A phenylalanine dominates this site. It sits on a helix near the start of the target, its aromatic ring open to a partner, and the starting binder meets it with residues from two of its own helices. The target is a CheW-like domain-containing protein from Pseudomonadota; domains of this family are best known from the signaling complexes of bacterial chemotaxis. The binder is a minibinder of 85 residues, built from three helices.

Target sequence: MSKRFNLREFQQSVLDRMQAQAAGGGSRVSTLGVQVGDESWLVDMADINEVMSPPPLTRVPLTKPWYCGVANVRGNLYSIVDISLYNGGAEIPHEGQSRVLLLGQKFAFNAGLLVSRVLGLRNATEWERTEQDGKVLLRDGSGQVWHKLEIAQLLQQPEFLQIGA

Starting binder sequence: SDLEFADEFGRYIFKRIKEEGPNSEIAEILFDAYLKLEQLKELKEEAKTEEEKEEIEEMMKELKKLIKKLRKKIKEEREKEKKKQ

Predicted complex (target, then binder):
């Protein structure tokens, strides 16, 4: 995929965002924007401990395709899950721009979620929010649609906890 | 290794934002700038011609200047907040 970085557009975006900050006030709540396949997703910063490049994996036999395997991250073992495959999408490559979101300590669950790329921090506080069938959609100022990834809900799904094939 | 999101510095910035909370748009812009720098480094490694590599290196240089300005500005904002205590 040919990626064309337009530095001038990025610099203009920086100026626009700084002018908007100067006009606004109050606390900000940021979420992490990620790409899962061709969809844009938001994940609360509070739910993520760290973002890293995909670590070397040890495949576990007889597990679901979305269960990528086990990784040793600085001495701790993590289960790595392909969120695209879990949601019925295409497999995420384990190289290039893909990243792993390590879940926060509050979940007491050593897991990492493989995403297609990290898009950056977003402040979705004022975005239009809709809910359909228990799924949350947000629309940003440019009209782009974002899906909300609720980590606590994901970890409560029986399907997520059943990795055996 | 390159300047990477999981690099010690990138991890430090993500950790500071988490621990202190987003206290300005500048911190979020700084994070985005580091992501773009990582993307440019990957594009440079994939470049096929010396002309492409030089063009990417120039973009990286300009982005590093912006990052330096953003780091300075966020440091100044944090010093102002301490004086308001």
């Amino acid at each position: 995929m040919s990626k064309r970085f337009n530095l001038r557009e990025f610099q203009q975006s920086v100026l626009d965002r700084m002018q908007a900050q100067a006009a606004g006030g109050g606390s900000r709540v940021s979420t992490l924007g990620v790409q899962v396949g061709d969809e844009s997703w938001l994940v609360d910063m509070a739910d993520i401990n760290e973002v890293m490049s995909p670590p070397p994996l040890t495949r576990v036999p007889l597990t679901k395709p979305w269960y990528c395997g086990v990784a040793n991250v600085r001495g701790n073992l993590y289960s790595i899950v392909d969120i695209s495959l879990y949601n019925g999408g295409a497999e995420i490559p384990h190289e290039g721009q893909s990243r792993v979101l390590l879940l926060g300590q509050k979940f007491a669950f050593n897991a990492g979620l493989l995403v297609s790329r990290v898009l950056g921090l977003r402040n979705a506080t004022e975005w239009e929010r809709t809910e359909q069938d228990g799924k949350v959609l947000l629309r940003d100022g440019s009209g782009q649609v974002w899906h909300k990834l609720e980590i606590a809900q994901l970890l409560q799904q029986p399907e997520f906890l059943q990795i055996g094939a | 290794s390159d300047l990477e999101f999981a690099d010690e510095f990138g991890r430090y910035i993500f950790k500071r934002i988490k621990e202190e909370g987003p206290n300005s748009e500048i911190a979020e812009i700084l994070f985005d700038a580091y992501l773009k720098l990582e993307q440019l480094k990957e594009l440079k490694e994939e470049a096929k011609t010396e002309e492409e590599k030089e063009e990417i290196e120039e973009m990286m240089k300009e982005l590093k200047k912006l990052i330096k300005k953003l780091r300075k500005k966020i440091k100044e904002e944090r010093e102002k907040e301490k004086k308001k205590q």

The phenylalanine is F10 of the target. In the starting model, D32, A33 and K36 on the binder's helix 2 touch it, as do L63 and L66 on helix 3. Around it lie three other kinds of surface. F5 and L7 of the target extend the greasy patch. R17 and R28 make a basic patch, faced by the binder's acidic E25, E28 and D32. Farther along, M45, I48, N49, E50 and V51 form a mixed edge that receives the binder's helix 1, chiefly through F14 and K18.

Every structure here is a computed model, and whether a change helps or harms binding is likewise a computed prediction that no experiment has confirmed. Each round is compared with the reference, the best design so far, and a replacement is carried forward only when the reference changes.

## Round 1: positions 6 and 29

The replacements are A to Q at position 6 and I to T at position 29. Under this pair, binding to the target is predicted to be worse, and the starting design remains the reference.

A6 lies in the loop before helix 1 and has no lasting contact with the target. I29, on helix 2, rests against V14 and R17 of the target. The variant's placement is not modelled reliably, so its new contacts cannot be read. Threonine is smaller and more polar than isoleucine, which probably suits V14 less well, but the two replacements are not separated here.

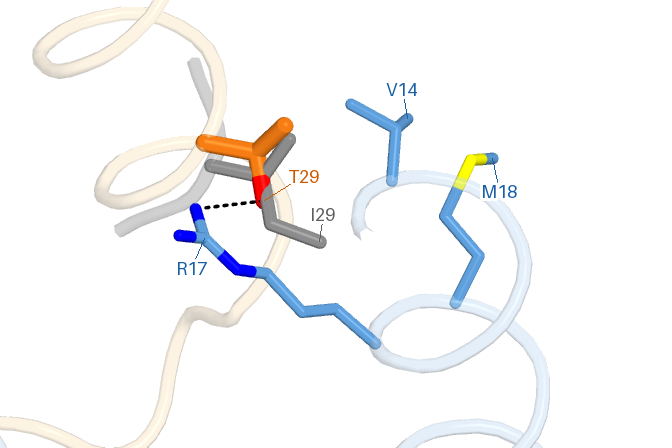
Close-up of I to T at position 29, with the old side chain in gray, the new one in orange and the target's V14, R17 and M18 in blue. Throughout, dashed lines are the polar contacts of just the one model drawn; only those that persist from model to model count as bonds in the text.

## Round 2: positions 25, 32 and 75

The replacements are E to M at position 25, D to N at position 32 and K to Q at position 75. Introduced into this binder, the set is a predicted improvement for binding, and all three are carried forward into a new reference.

On helix 2, E25 forms salt bridges with R17 and R28 of the target and also touches Q21. M25 gives up both salt bridges, keeps its contact with R17 and Q21, and adds M18. N32 loses its predecessor's salt bridge with R17 and contact with F10, but keeps the hydrogen bond to the backbone of L121. Position 75, on helix 3, touches nothing on the target before or after. Methionine's apolar side chain is a natural partner for M18, which may be part of the gain; the round cannot say which replacement matters most.

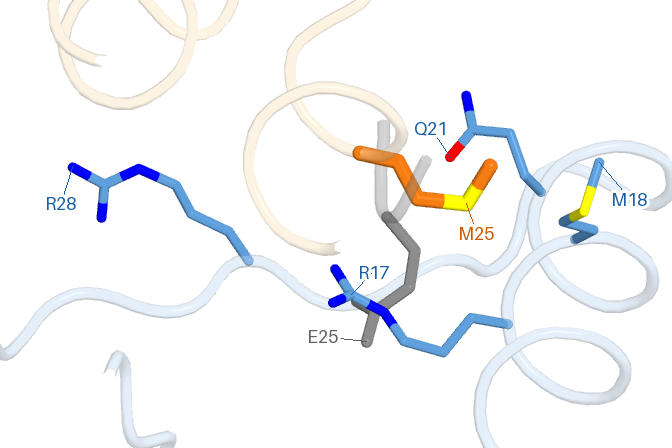
Close-up of E to M at position 25, with the target's R17, M18, Q21 and R28.

## Round 3: positions 11, 14 and 42

The replacements are R to K at position 11, F to I at position 14 and E to D at position 42. Upon this combination, the complex with the target is predicted to form far less readily, and the reference stays as it was.

In the reference, F14 on helix 1 lies against M45, I48, N49, E50 and V51 of the target, a broad footprint for one side chain. R11, one turn away, touches E50 and R74. E42, on helix 2, forms a salt bridge with R117 and a hydrogen bond with Q97. The variant has no dependable modelled pose to compare. Lysine and aspartate keep the charges they replace, whereas isoleucine gives up an aromatic ring, so position 14 is a reasonable suspect, though not an isolated one.

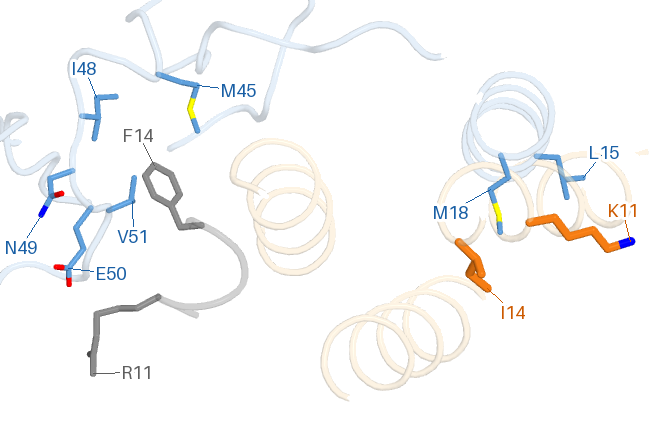
R to K at position 11 and F to I at position 14, laid onto the earlier design's pose, with the target's L15, M18, M45, I48, N49, E50 and V51.

## Round 4: positions 35 and 38

The replacements are L to A at position 35 and E to S at position 38. Under this pair, binding to the target is predicted to be better, and both are carried forward into the new reference.

Both positions lie on helix 2, facing the target's strands. L35 rests on V118; the smaller A35 rests on L119 instead. E38 forms a salt bridge with R99, while S38 exchanges it for a hydrogen bond with Q97. The smaller side chains may let the helix sit more comfortably here, but the contacts alone do not establish it, and the two effects are not separated.

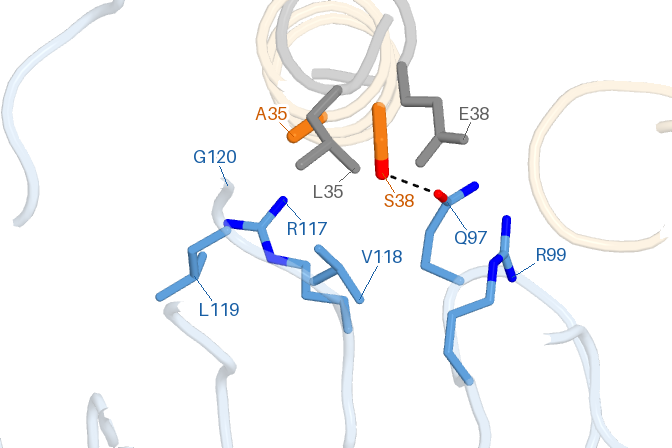
Close-up of L to A at position 35 and E to S at position 38, with the target's Q97, R99, R117, V118, L119 and G120.

## Round 5: positions 8, 31 and 36

The replacements are E to K at position 8, F to V at position 31 and K to F at position 36. Introduced into this binder, the set is a large predicted setback for binding, and the reference is kept.

F31, on helix 2, covers L32, V118, G120 and L121 of the target. K36, farther along the same helix, touches F5 and F10 and has the like-charged R122 nearby. E8, on helix 1, has no steady partner on the target. The model gives no trustworthy placement for the variant. Valine is much smaller than phenylalanine and would be expected to cover less of the strand surface, but three changes at once leave the blame open.

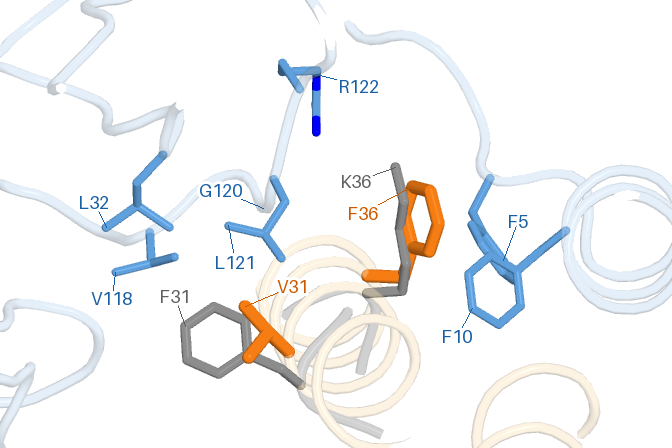
Close-up of F to V at position 31 and K to F at position 36, with the target's F5, F10, L32, V118, G120, L121 and R122.

## Round 6: position 31

The replacement is F to V at position 31, this time alone. Upon it, the complex with the target is predicted to form far less readily, and the reference does not change.

The old contacts are the same four: L32, V118, G120 and L121 of the target. The variant's pose is again too uncertain to read. With nothing else altered, the large loss belongs to this position. The likely reason is size: valine is too small to fill the space the phenylalanine occupies.

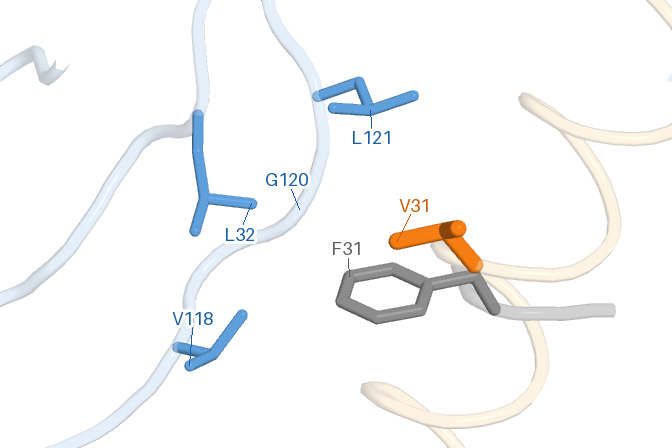
Close-up of F to V at position 31, with the target's L32, V118, G120 and L121.

## Round 7: positions 18 and 25

The replacements are K to R at position 18 and M to E at position 25. Under this pair, binding to the target is predicted to be worse, and neither is carried forward.

K18, on helix 1, hydrogen-bonds to the backbone of M45 and I48 of the target. R18 keeps the one to I48, loses the one to M45, and gains hydrogen bonds to the backbone and side chain of N49. E25 regains salt bridges with R17 and R28 but loses contact with M18. The variant therefore has more polar contacts yet a poorer prediction. Charge pairing at position 25 may not repay the loss of an apolar contact, though the change at position 18 could also contribute.

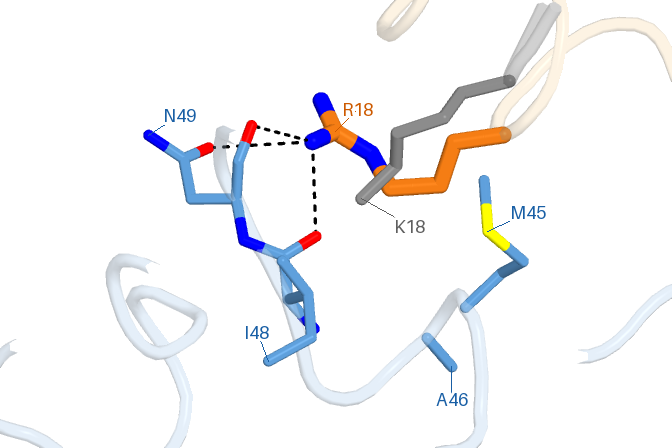
Close-up of K to R at position 18, with the target's M45, A46, I48 and N49.

## Round 8: position 5

The replacement is F to Y at position 5 of the binder, not to be confused with the target's own F5. Introduced into this binder, it is a predicted improvement for binding, and Y5 joins the reference.

The binder's F5 sits in the loop before helix 1, with only marginal contact to V51, S53 and R99 of the target. Y5 has no steady contact at all. Elsewhere, K36 moves from the target's F5 to L7, M59 gains N6, and E20 and E28 lose their contacts with R28 and V29. These small exchanges do not explain the gain. Tyrosine is more polar than phenylalanine, which may simply suit an exposed loop better.

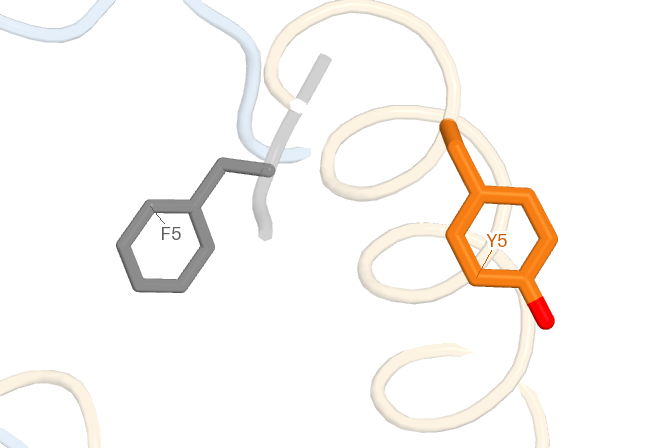
Close-up of F to Y at position 5, with the old binder laid onto the new pose and no target residue near enough to be drawn.

## Round 9: position 27

The replacement is A to L at position 27. Upon it, the complex with the target is predicted to form far less readily, and the reference stands.

A27 is on helix 2 but has no steady contact with the target, and neither does L27. Other contacts rearrange: D7 gains a salt bridge with R99 and R11 gains M52, while F14 loses N49 and K36 loses L7. None of this accounts for so large a drop. The bulkier leucine may crowd the binder itself, an inference the interface contacts cannot test.

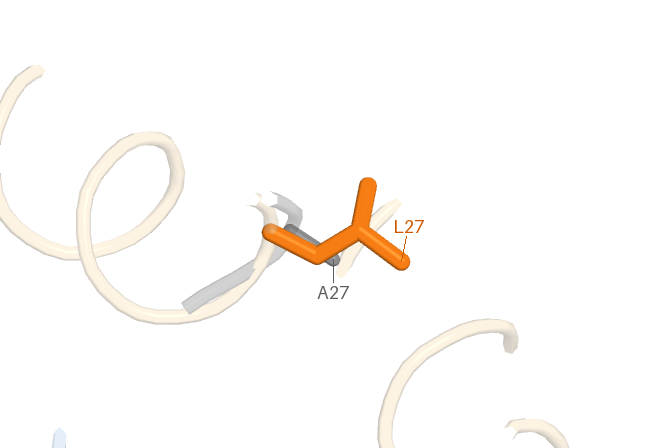
Close-up of A to L at position 27, where no target residue is near enough to be drawn.

## Round 10: positions 17, 24 and 52

The replacements are I to W at position 17, S to Q at position 24 and E to F at position 52. Under this set, binding to the target is predicted to be far worse, and none is carried forward.

I17, on helix 1, touches M45 and L121 of the target. S24, at helix 2, makes only slight contact with R17 and S27, and E52, on helix 3, lies against F5. The variant cannot be placed with any assurance. Tryptophan is far larger than isoleucine and may not fit beside M45 and L121, but its share of the loss is not isolated.

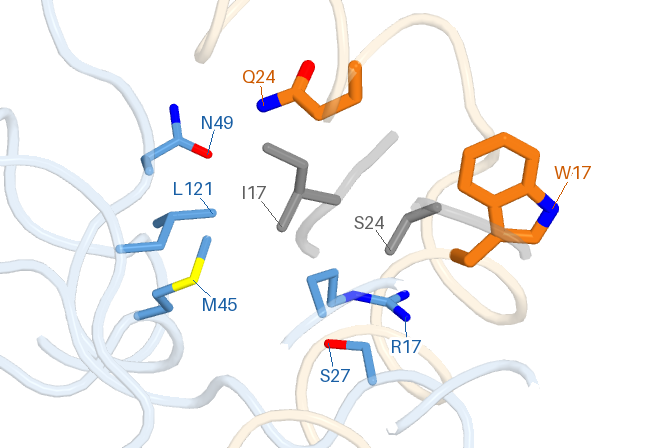
I to W at position 17 and S to Q at position 24, laid onto the earlier design's pose, with the target's R17, S27, M45, N49 and L121.

## Round 11: position 6

The replacement is A to S at position 6. Introduced into this binder, it is a predicted improvement for binding, and S6 is carried forward into the reference.

Neither A6 nor S6 has a steady contact with the target. The visible differences are on helix 2, where K36 and L40 both gain contact with the target's F5. How a loop residue would bring that about is not evident from the model. Serine is small and polar, which may suit the loop.

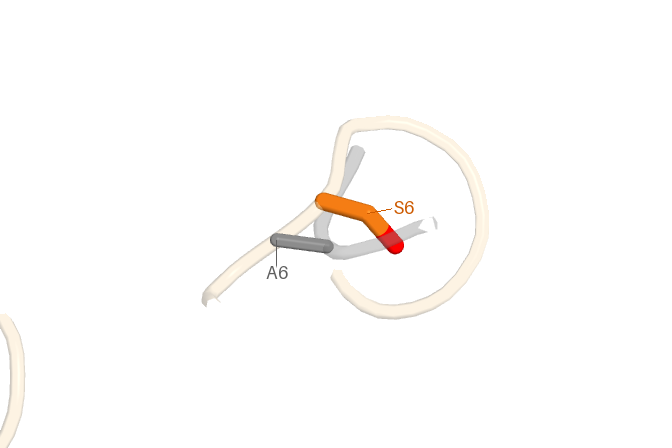
Close-up of A to S at position 6, where no target residue is near enough to be drawn.

## Round 12: positions 25 and 31

The replacements are M to W at position 25 and F to L at position 31. Upon this pair, the complex with the target is predicted to form about as readily as before, and the reference is retained.

W25 touches the same three target residues as M25: R17, M18 and Q21. L31 keeps only L121 of the four that F31 covers. Some contacts appear elsewhere, including a hydrogen bond from E62 to Q11, and others vanish, including those of K36 and L40 with the target's F5. Leucine reaches farther than valine and stays apolar, which may be why this pair escapes the penalty seen with valine, though W25 could be masking a cost.

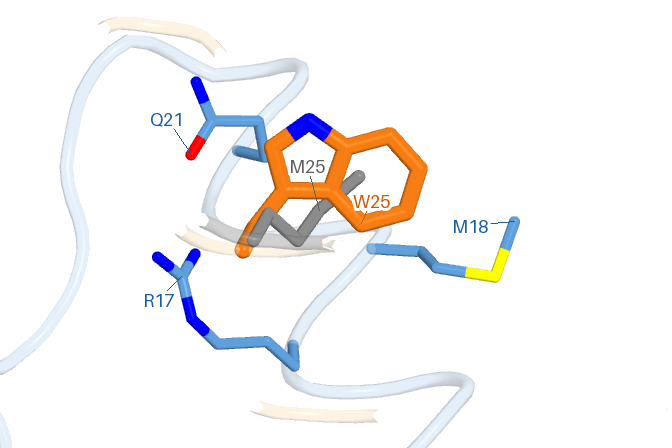
Close-up of M to W at position 25, with the target's R17, M18 and Q21.

## Round 13: position 36

The replacement is K to F at position 36, now alone. Under it, binding to the target is predicted to be essentially unaffected, and K36 stays in the reference.

K36 touches F5, L7 and F10 of the target. F36 keeps all three and adds N6. In exchange, L40, L43 and M59 of the binder each lose contact with F5. An aromatic side chain suits this greasy patch, but the gain is probably offset by those losses.

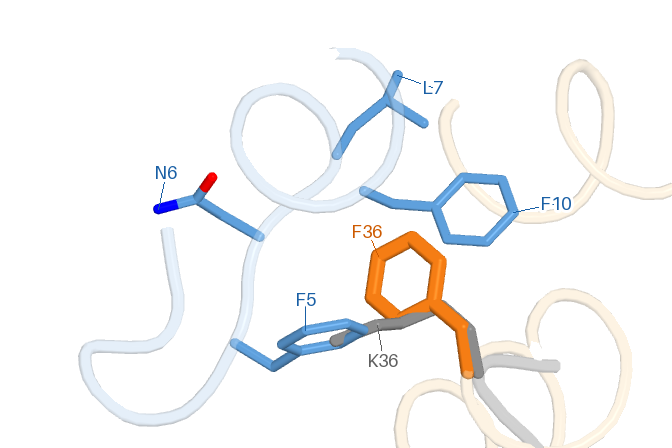
Close-up of K to F at position 36, with the target's F5, N6, L7 and F10.

## Round 14: positions 24 and 52

The replacements are S to Y at position 24 and E to Y at position 52. Introduced into this binder, the pair is a neutral change for predicted binding, and it is not carried forward.

S24 makes slight contact with R17 of the target, whereas Y24 forms a hydrogen bond with Q21. E52 rests on S2; Y52 moves to R4 and hydrogen-bonds to the backbone of F5. New polar contacts thus bring no predicted benefit, perhaps because both positions lie at the margin of the interface.

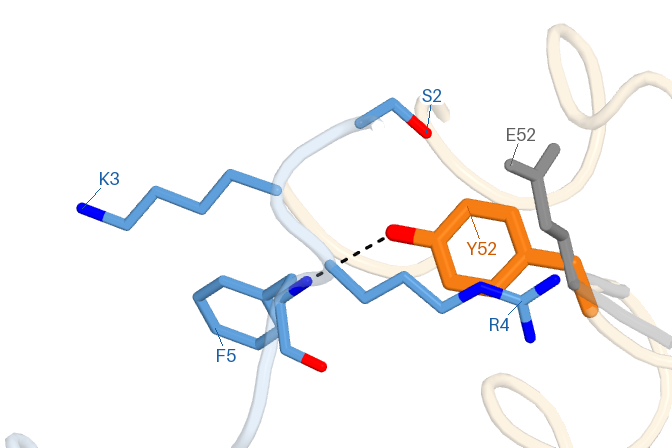
Close-up of E to Y at position 52, with the target's S2, K3, R4 and F5.

## Round 15: positions 28, 59 and 62

The replacements are E to T at position 28, M to A at position 59 and E to D at position 62. Upon this set, the complex with the target is predicted to form far less readily, and the reference is unchanged.

E28, on helix 2, forms a salt bridge with R17 of the target and touches V29 and L121; T28 touches only M18. M59, on helix 3, covers F5, N6 and L7, while A59 reaches F5 alone. Position 62 makes only marginal contact either way. The whole binder also shifts, and M25 loses R17 and Q21. Threonine carries no charge to pair with R17, a likely part of the loss, but the smaller A59 may matter as much.

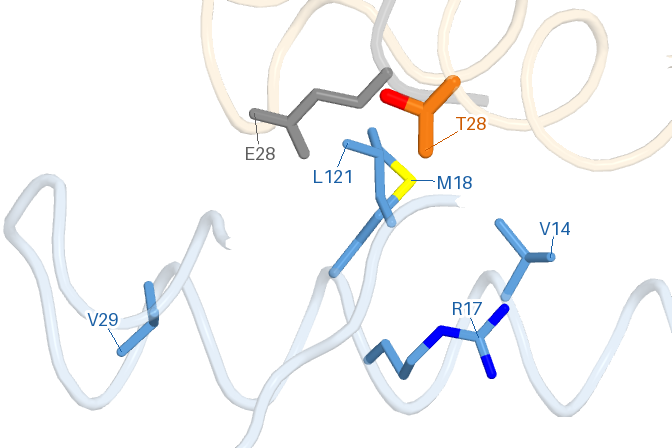
Close-up of E to T at position 28, with the target's V14, R17, M18, V29 and L121.

## Round 16: position 27

The replacement is A to L at position 27, tried again now that the reference carries S6. Under it, binding to the target is predicted to be worse, and A27 is kept.

Neither side chain has a steady contact with the target. S24 gains a hydrogen bond with R28, while A35 loses L119 and M59 loses F5 and N6. The direction matches the earlier attempt, though the drop is less severe. Crowding within the binder remains a plausible but untested reason.

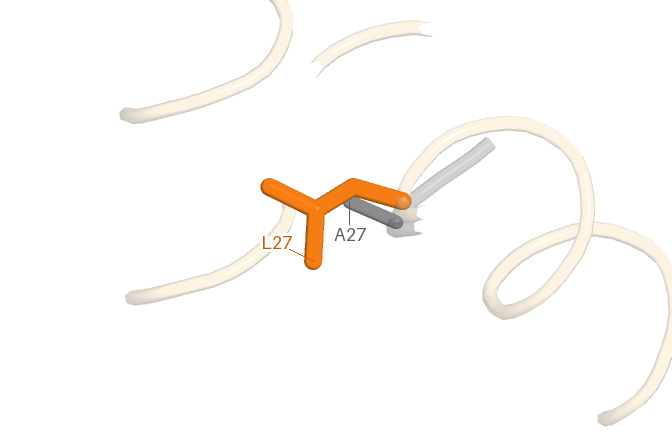
Close-up of A to L at position 27 in the later reference, with no target residue near enough to be drawn.

## Round 17: position 16

The replacement is R to K at position 16. Introduced into this binder, it is a neutral change for predicted binding, and R16 stays.

Position 16, on helix 1, has no steady contact with the target in either form. A35 loses L119 and K36 loses F5, with no predicted consequence. Both side chains are long and positively charged, so a small effect is unsurprising.

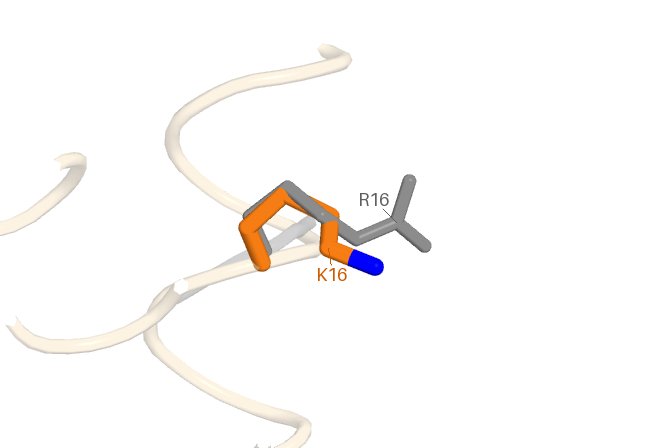
Close-up of R to K at position 16, where no target residue is near enough to be drawn.

## The final design

The best design overall is the reference set in round 11. It differs from the start by Y5, S6, M25, N32, A35, S38 and Q75, and its predicted binding is far better than the starting design's.

Final binder sequence: SDLEYSDEFGRYIFKRIKEEGPNSMIAEILFNAYAKLSQLKELKEEAKTEEEKEEIEEMMKELKKLIKKLRKKIQEEREKEKKKQ

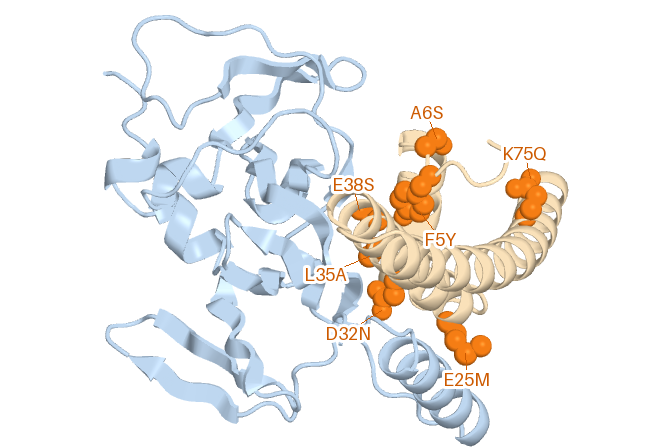
The whole final complex, with the target in pale blue, the binder in pale orange and the side chains that differ from the start as orange spheres.

## What this target wants from a binder

The predictions favor a large apolar side chain at position 31, against L32, V118, G120 and L121 of the target. Phenylalanine serves well, valine is costly on its own, and leucine is tolerated at least alongside W25. At position 25, beside R17, M18 and Q21, they lean toward methionine over glutamate, with tryptophan tolerated; every test there included another change.

Helix 1 appears to need F14 against the M45 to V51 edge, I17 beside M45 and L121, and K18 for hydrogen bonds to the target's backbone. Replacements at all three accompany losses, but never alone. Near F5, L7 and F10, apolar surface is welcome: M59 and L63 supply it, and position 36 accepts either lysine or phenylalanine. An acidic residue at position 28, paired with R17, also looks worth keeping.

Small side chains are favored at positions 35 and 38, tested together, and at position 27, where leucine fails twice without touching the target. The loop favors Y5 and S6 for reasons the contacts do not show. The things to avoid are shrinking the central aromatic, adding bulk at position 27, and assuming that an extra salt bridge or hydrogen bond must improve predicted binding.